Student: The target is a DUF2508 domain-containing protein from Eubacteriales.

Target sequence: MNYIERMEQEYIELTGRLEKLYKGIKTLEGLTADELGLMYAQYYVMKNYEEVLSRRISLAKELGKRK

Starting nanobody: QVQLVETGGGLVQPGGSLRLSCTASGFLFSYANMNWVRQAPGKGLEWLSGISGYNGDTYYADSVKGRFTISRDNAKNTLYLQMNSLQPDDTAVYFCAKGRFWSSEIDRDVGEFEYWGQGTQVTVSS

Modelled complex:
């Protein structure tokens, strides 16, 4: 698997983890305010990573087309 | 920066057709779940249609099913809405919107969409 394919696989896994975390935030019961706050913080850290990863994949594909 | 830019709106007579386009930049369009939403004068947002980035499946609100067709061209980062048999109550500002997650299911809750275009006006009048 080349590095673009590895980044795409990582992106797919990350989006799956993000969806599960977000749904947990919306549906889990009995969470304290502190627990919920940390889950939201984790969500936004992972979302920023997802955005950067998507831009890296897009750039890598664009540079490959110029060859 | 994420951008969604709708084009193709305008004035059309009842029974007419229009094709809307939405050009995307700043994210992986091919992995995005994409949606069309409209807002008629003085009314709330109405979800119309969605297309999954996961498997390409399409979904329609009952109000437009059979008349509207959603499609995408991942090579051009462009989302389309073909609108046929337009009637005066289709008059609205039409938005494209990016869903929050990549999955085979389309979330129809407009409150969960994370990026929106500026909208394009469609007016159906004789």

Tutor: All structures and outcomes here are predicted rather than measured, so real binding may differ.

Student: The first round is F101E in the binder's CDR3, numbering straight along the chain. Does it cost us anything in binding?

Tutor: Yes, a great deal of predicted binding is lost. F101 rests against the target's L18, E19, Y22 and Y43, and with glutamate the binder cannot be placed reliably. Trading an aromatic ring for a negative charge near the target's E19 probably sacrifices packing and adds repulsion. The starting nanobody remains the working design.

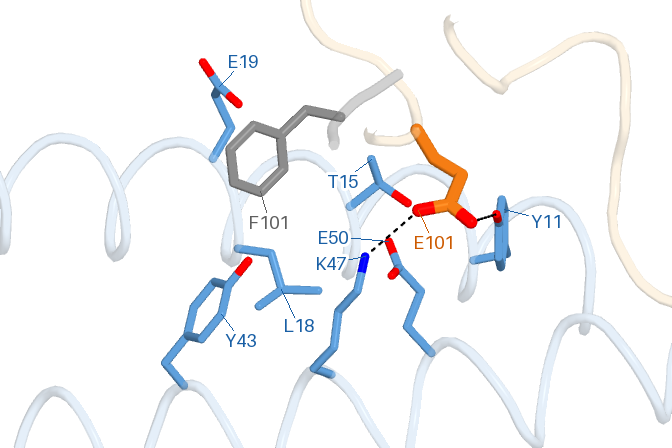
F101E, with the old side chain gray, the new one orange and target residues blue, including L18, E19 and Y43. Each close-up shows one of several predicted models, with close polar atoms joined by dashes; the text follows the consensus of the predictions, so the two can differ.

Student: Would R100Q, next door, be considered an affinity-maturing change?

Tutor: No, predicted affinity stays about flat. Glutamine keeps arginine's packing against the target's Y22 but loses the backbone hydrogen bond to K47. The binder shifts: its W102 leaves the target's I12, while its L28 and Y54 gain hydrogen bonds to the target's S54 and T15, respectively. These changes may cancel out, and we keep R100.

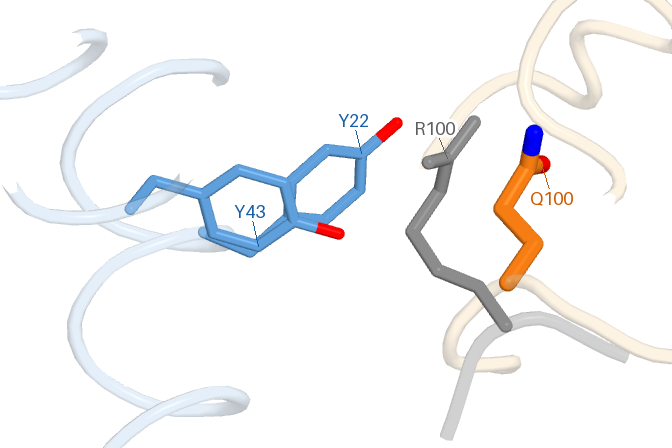
R100Q beside the target's Y22 and Y43.

Student: Would L28Q and Y31Q together, in CDR1, help or hurt the interaction?

Tutor: Hurt, and badly, by the prediction. L28 lies against the target's Y11, S54 and I57, and Y31 against its Y11 and I12. With both glutamines, no dependable arrangement emerges. This largely hydrophobic patch probably suits amides poorly, though we cannot divide the blame between the swaps. Neither is kept.

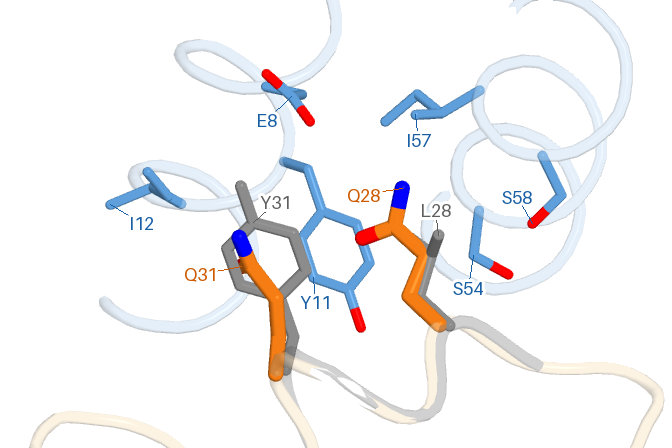
L28Q and Y31Q laid onto the earlier design's pose, near the target's Y11, I12, S54 and I57.

Student: Does pairing F101Y with S103R in CDR3 cost us any binding?

Tutor: Yes, binding is expected to weaken. Beforehand, F101 occupies the patch around the target's L18 and Y43, and S103 only grazes its E19. Afterwards the binder's placement is uncertain. The added hydroxyl or the long arginine might be hard to accommodate, but this round cannot separate them. Both are dropped.

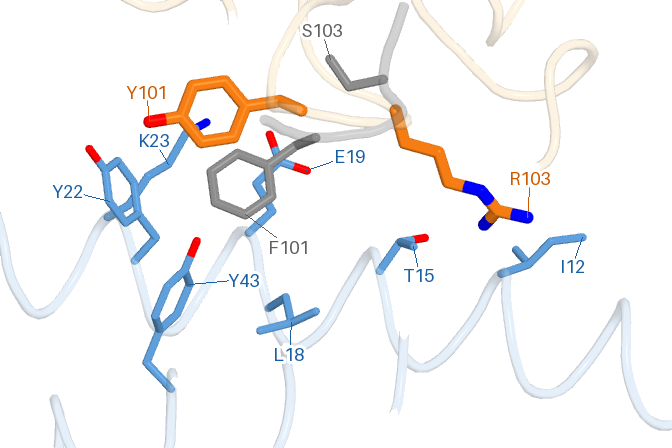
F101Y and S103R with the target's L18, E19, Y22 and Y43.

Student: Would R100M count as affinity maturation?

Tutor: No, it erodes predicted affinity. R100 leans on the target's Y22 and hydrogen-bonds through its backbone to K47, whereas the methionine variant has no trustworthy pose. Since glutamine is tolerated, a polar tip may matter here more than length alone. Arginine stays.

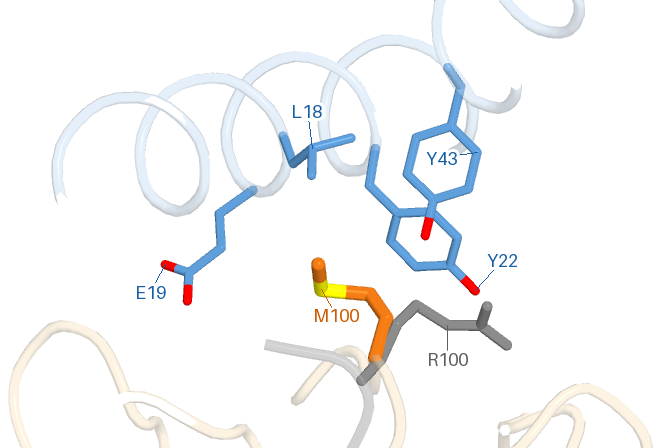
R100M near the target's L18, E19, Y22 and Y43.

Student: Would G26L in CDR1, combined with F101H, help or hurt?

Tutor: Help, according to the prediction. Position 26 only brushes the target's R55, before and after. H101 packs against just E19 of phenylalanine's former partners, while the binder's W102 gains packing and a backbone hydrogen bond with the target's T15. The binder's E114 also comes near the like-charged E51 of the target. A smaller, more polar ring may let the loop settle differently, but neither swap can take the credit alone. Both enter the working design.

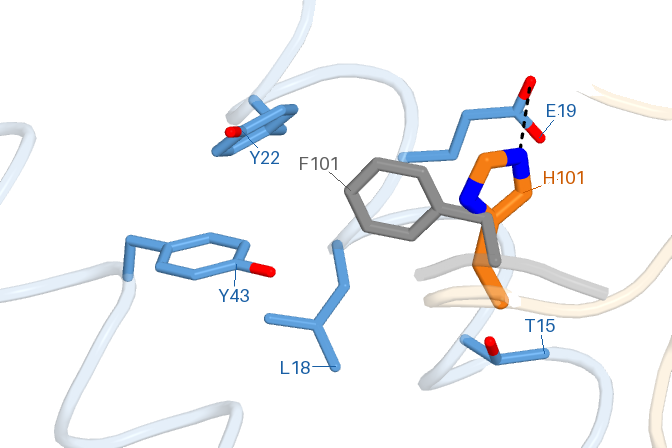
F101H among the target's T15, L18, E19, Y22 and Y43.

Student: Does L28I cost us anything in binding?

Tutor: Yes, modelled binding drops. L28 fits against the target's Y11, S54 and I57, with a backbone hydrogen bond to S54, and isoleucine leaves the complex unresolved. It is similarly hydrophobic but branches closer to the backbone, so shape probably matters here. We retain leucine.

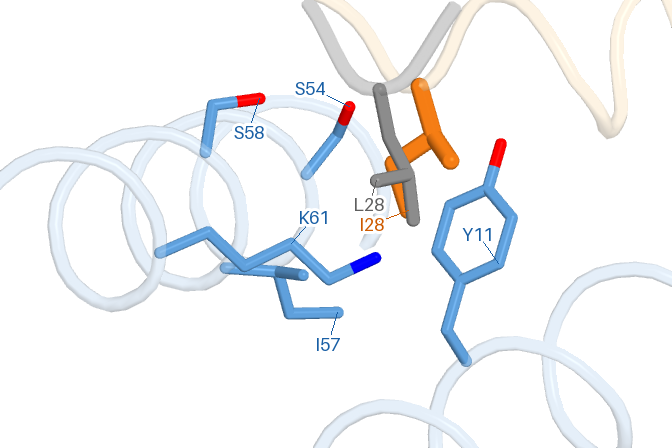
L28I beside the target's Y11, S54 and I57.

Student: Would Y31L plus H101R be an affinity-maturing combination?

Tutor: No, computed affinity falls steeply. In the working design, Y31 covers the target's E8, Y11 and I12, and H101 touches its E19. Arginine could in principle pair with that glutamate, but no reliable pose supports the idea. Each swap removes a flat ring, and either loss could be responsible. Neither carries forward.

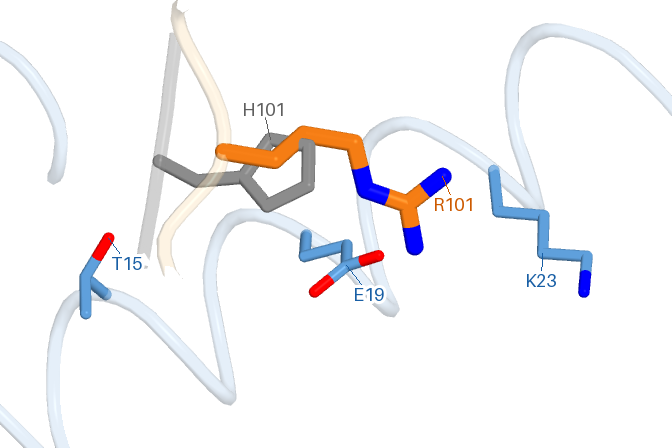
H101R laid onto the earlier design's pose, with the target's T15, E19 and K23.

Student: Would H101Y alone help or hurt the interaction?

Tutor: It is predicted to hurt. Histidine's contact with the target's E19 gives way to an uncertain placement of the whole binder. An aromatic ring alone seems insufficient, and tyrosine may simply be too long for this spot. H101 stays.

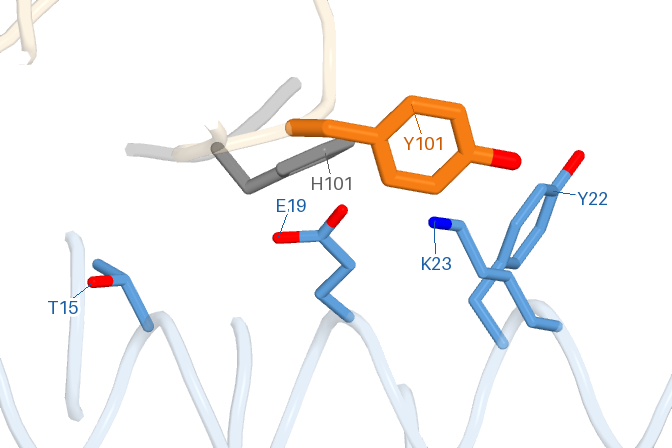
H101Y near the target's T15, E19, Y22 and K23.

Student: Does Y115W, at the end of CDR3, cost us any binding?

Tutor: No real cost; predicted binding holds. Y115 only skims the target's E51 at this stage, and tryptophan makes no consistent contact, so there seems to be little to lose. With no clear gain, the working design keeps tyrosine.

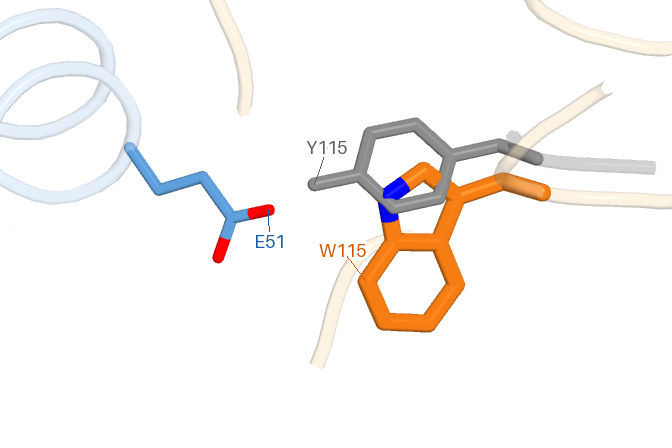
Y115W and the target's E51.

Student: Would R100Y be considered affinity-maturing?

Tutor: No, expected affinity declines. R100 now both packs against and hydrogen-bonds to the target's Y22, besides its backbone bond to K47. The tyrosine variant cannot be positioned with confidence. Alongside glutamine and methionine, this suggests the site prefers a side chain that is both flexible and polar. We keep R100.

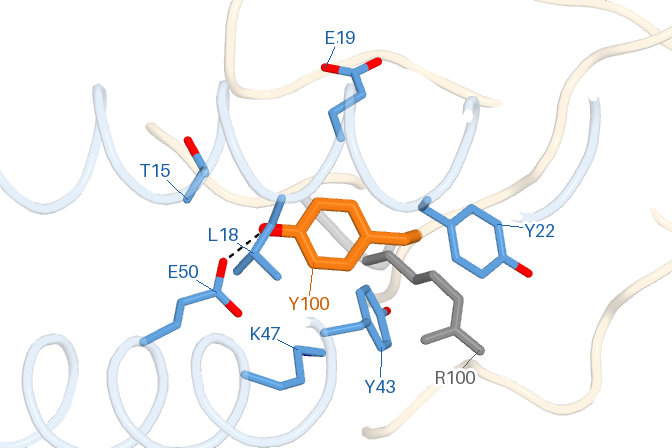
R100Y with the target's Y22, Y43 and K47.

Student: Would F113L, also in CDR3, help or hurt?

Tutor: Help, in the modelled complex. Neither residue touches the target consistently, so direct contacts do not explain it. Nearby, the binder's Y115 gains packing against the target's E51, and its E114 is no longer close to the target's negatively charged E50. The benefit may come indirectly, through the loop's shape. L113 joins the working design.

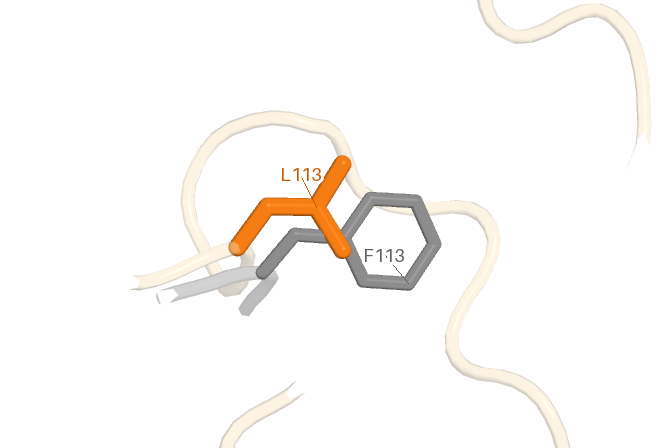
F113L, with no target residue close enough to be drawn.

Student: Does the neighbouring swap E114Q cost us anything?

Tutor: Yes, the predicted loss of binding is large. E114 forms a salt bridge with the target's K47, despite sitting near its E51. Glutamine hydrogen-bonds to both, while the binder's F27 loses a backbone hydrogen bond to the target's S58. The charge pair appears to be worth more than relief from the repulsion, and E114 stays.

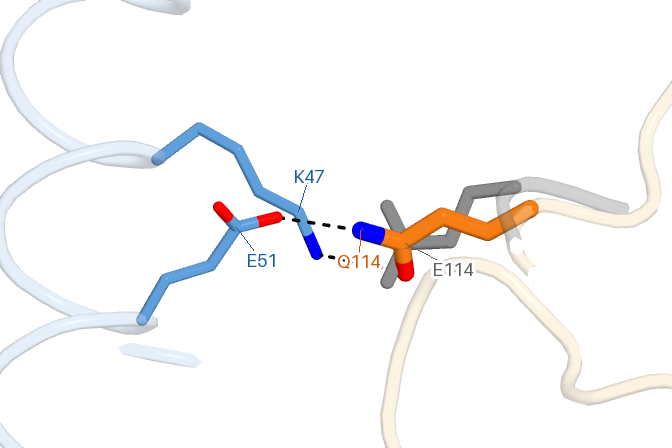
E114Q beside the target's K47 and E51.

Student: Would F27Y, in CDR1, mature affinity?

Tutor: No, it sharply erodes computed affinity. F27 hydrogen-bonds through its backbone to the target's S58, whereas tyrosine instead packs against S54, R55 and S58. The binder's L28 and Y115 also lose their hydrogen bonds to the target's S54 and E51, respectively. Fitting in the hydroxyl may disturb the wider interface, outweighing both the new packing and the easing of repulsion between binder E114 and target E51. We keep F27.

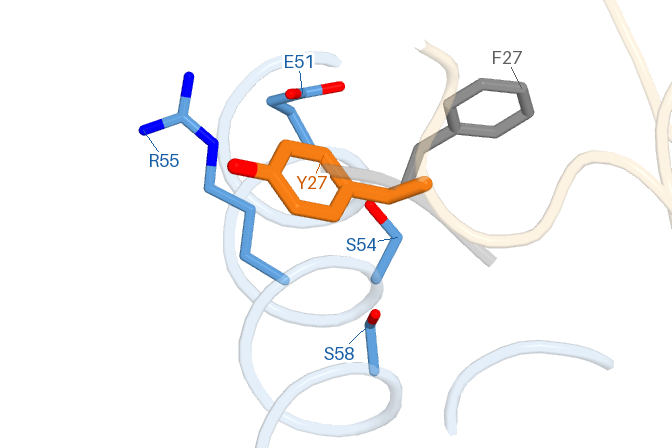
F27Y near the target's S54, R55 and S58.

Student: Would W102R, in CDR3, help or hurt the interaction?

Tutor: It is expected to help. Tryptophan lies against the target's I12 and T15, with a backbone hydrogen bond to T15. Arginine gives up I12 but still packs against T15 and now hydrogen-bonds to it through the side chain. That polar match may explain the gain, even though the binder's R100 and S103 lose hydrogen bonds to the target's Y22 and E19. R102 goes into the working design.

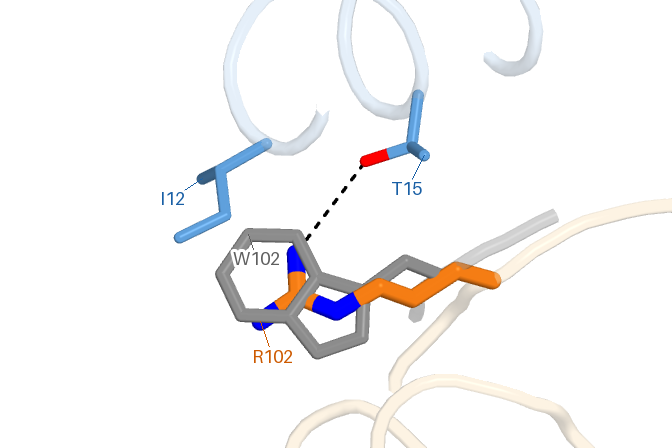
W102R with the target's I12 and T15.

Student: Does R102K cost us anything in binding?

Tutor: Yes, predicted binding falls a long way. Lysine still rests on the target's T15, but the hydrogen bond reverts to a backbone one. The binder's R100 and S103 regain their bonds to the target's Y22 and E19 without rescuing it. Since the charge is unchanged, arginine's broad, hydrogen-bonding guanidinium group is probably what matters. R102 stays.

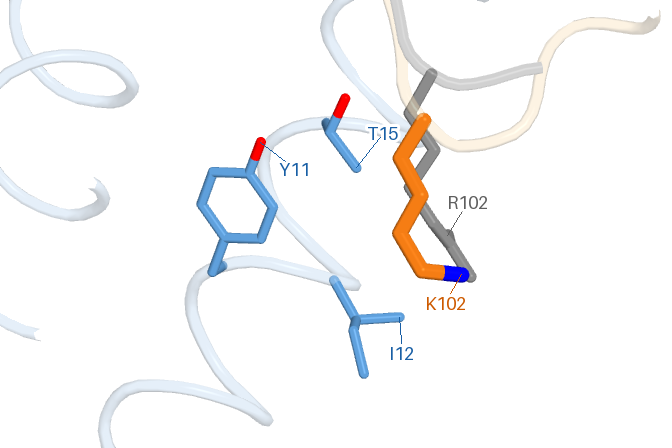
R102K beside the target's Y11, I12 and T15.

Student: Which design comes out best overall?

Tutor: The one carrying G26L, F101H, W102R and F113L. It is predicted to bind far better than the start, with a confidently modelled interface.

Final sequence: QVQLVETGGGLVQPGGSLRLSCTASLFLFSYANMNWVRQAPGKGLEWLSGISGYNGDTYYADSVKGRFTISRDNAKNTLYLQMNSLQPDDTAVYFCAKGRHRSSEIDRDVGELEYWGQGTQVTVSS

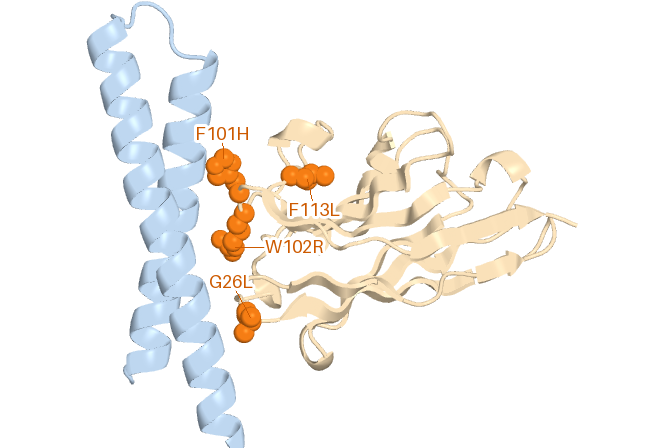
The whole final complex, with the target pale blue, the binder pale orange and the side chains that differ from the start as orange spheres.

Student: So what does this target want from a binder?

Tutor: The predictions favor well-fitted packing against its helices, supported by specific polar contacts. In CDR1, that means leucine at 28 against the target's Y11, S54 and I57, and phenylalanine at 27. Tyrosine at 31 covers the target's Y11 and I12, though it is only ever changed alongside another residue.

In CDR3, they favor a flexible polar residue at 100, arginine or glutamine, against the target's Y22. Position 101 suits a compact ring: histidine, which arrives together with L26, ends up against the target's L18, Y22 and Y43 and hydrogen-bonds to Y43. Arginine at 102 engages the target's T15, and glutamate at 114 pairs with its K47. The binder's E112 and Y115 add hydrogen bonds to the target's Y22 and E51, while leucine at 113 seems to help indirectly.

The predictions argue against making both 28 and 31 glutamine, neutralizing 114, or placing methionine or tyrosine at 100 and glutamate or tyrosine at 101. They also warn against assuming that similar residues are interchangeable, since L28I, F27Y and R102K all weaken modelled binding.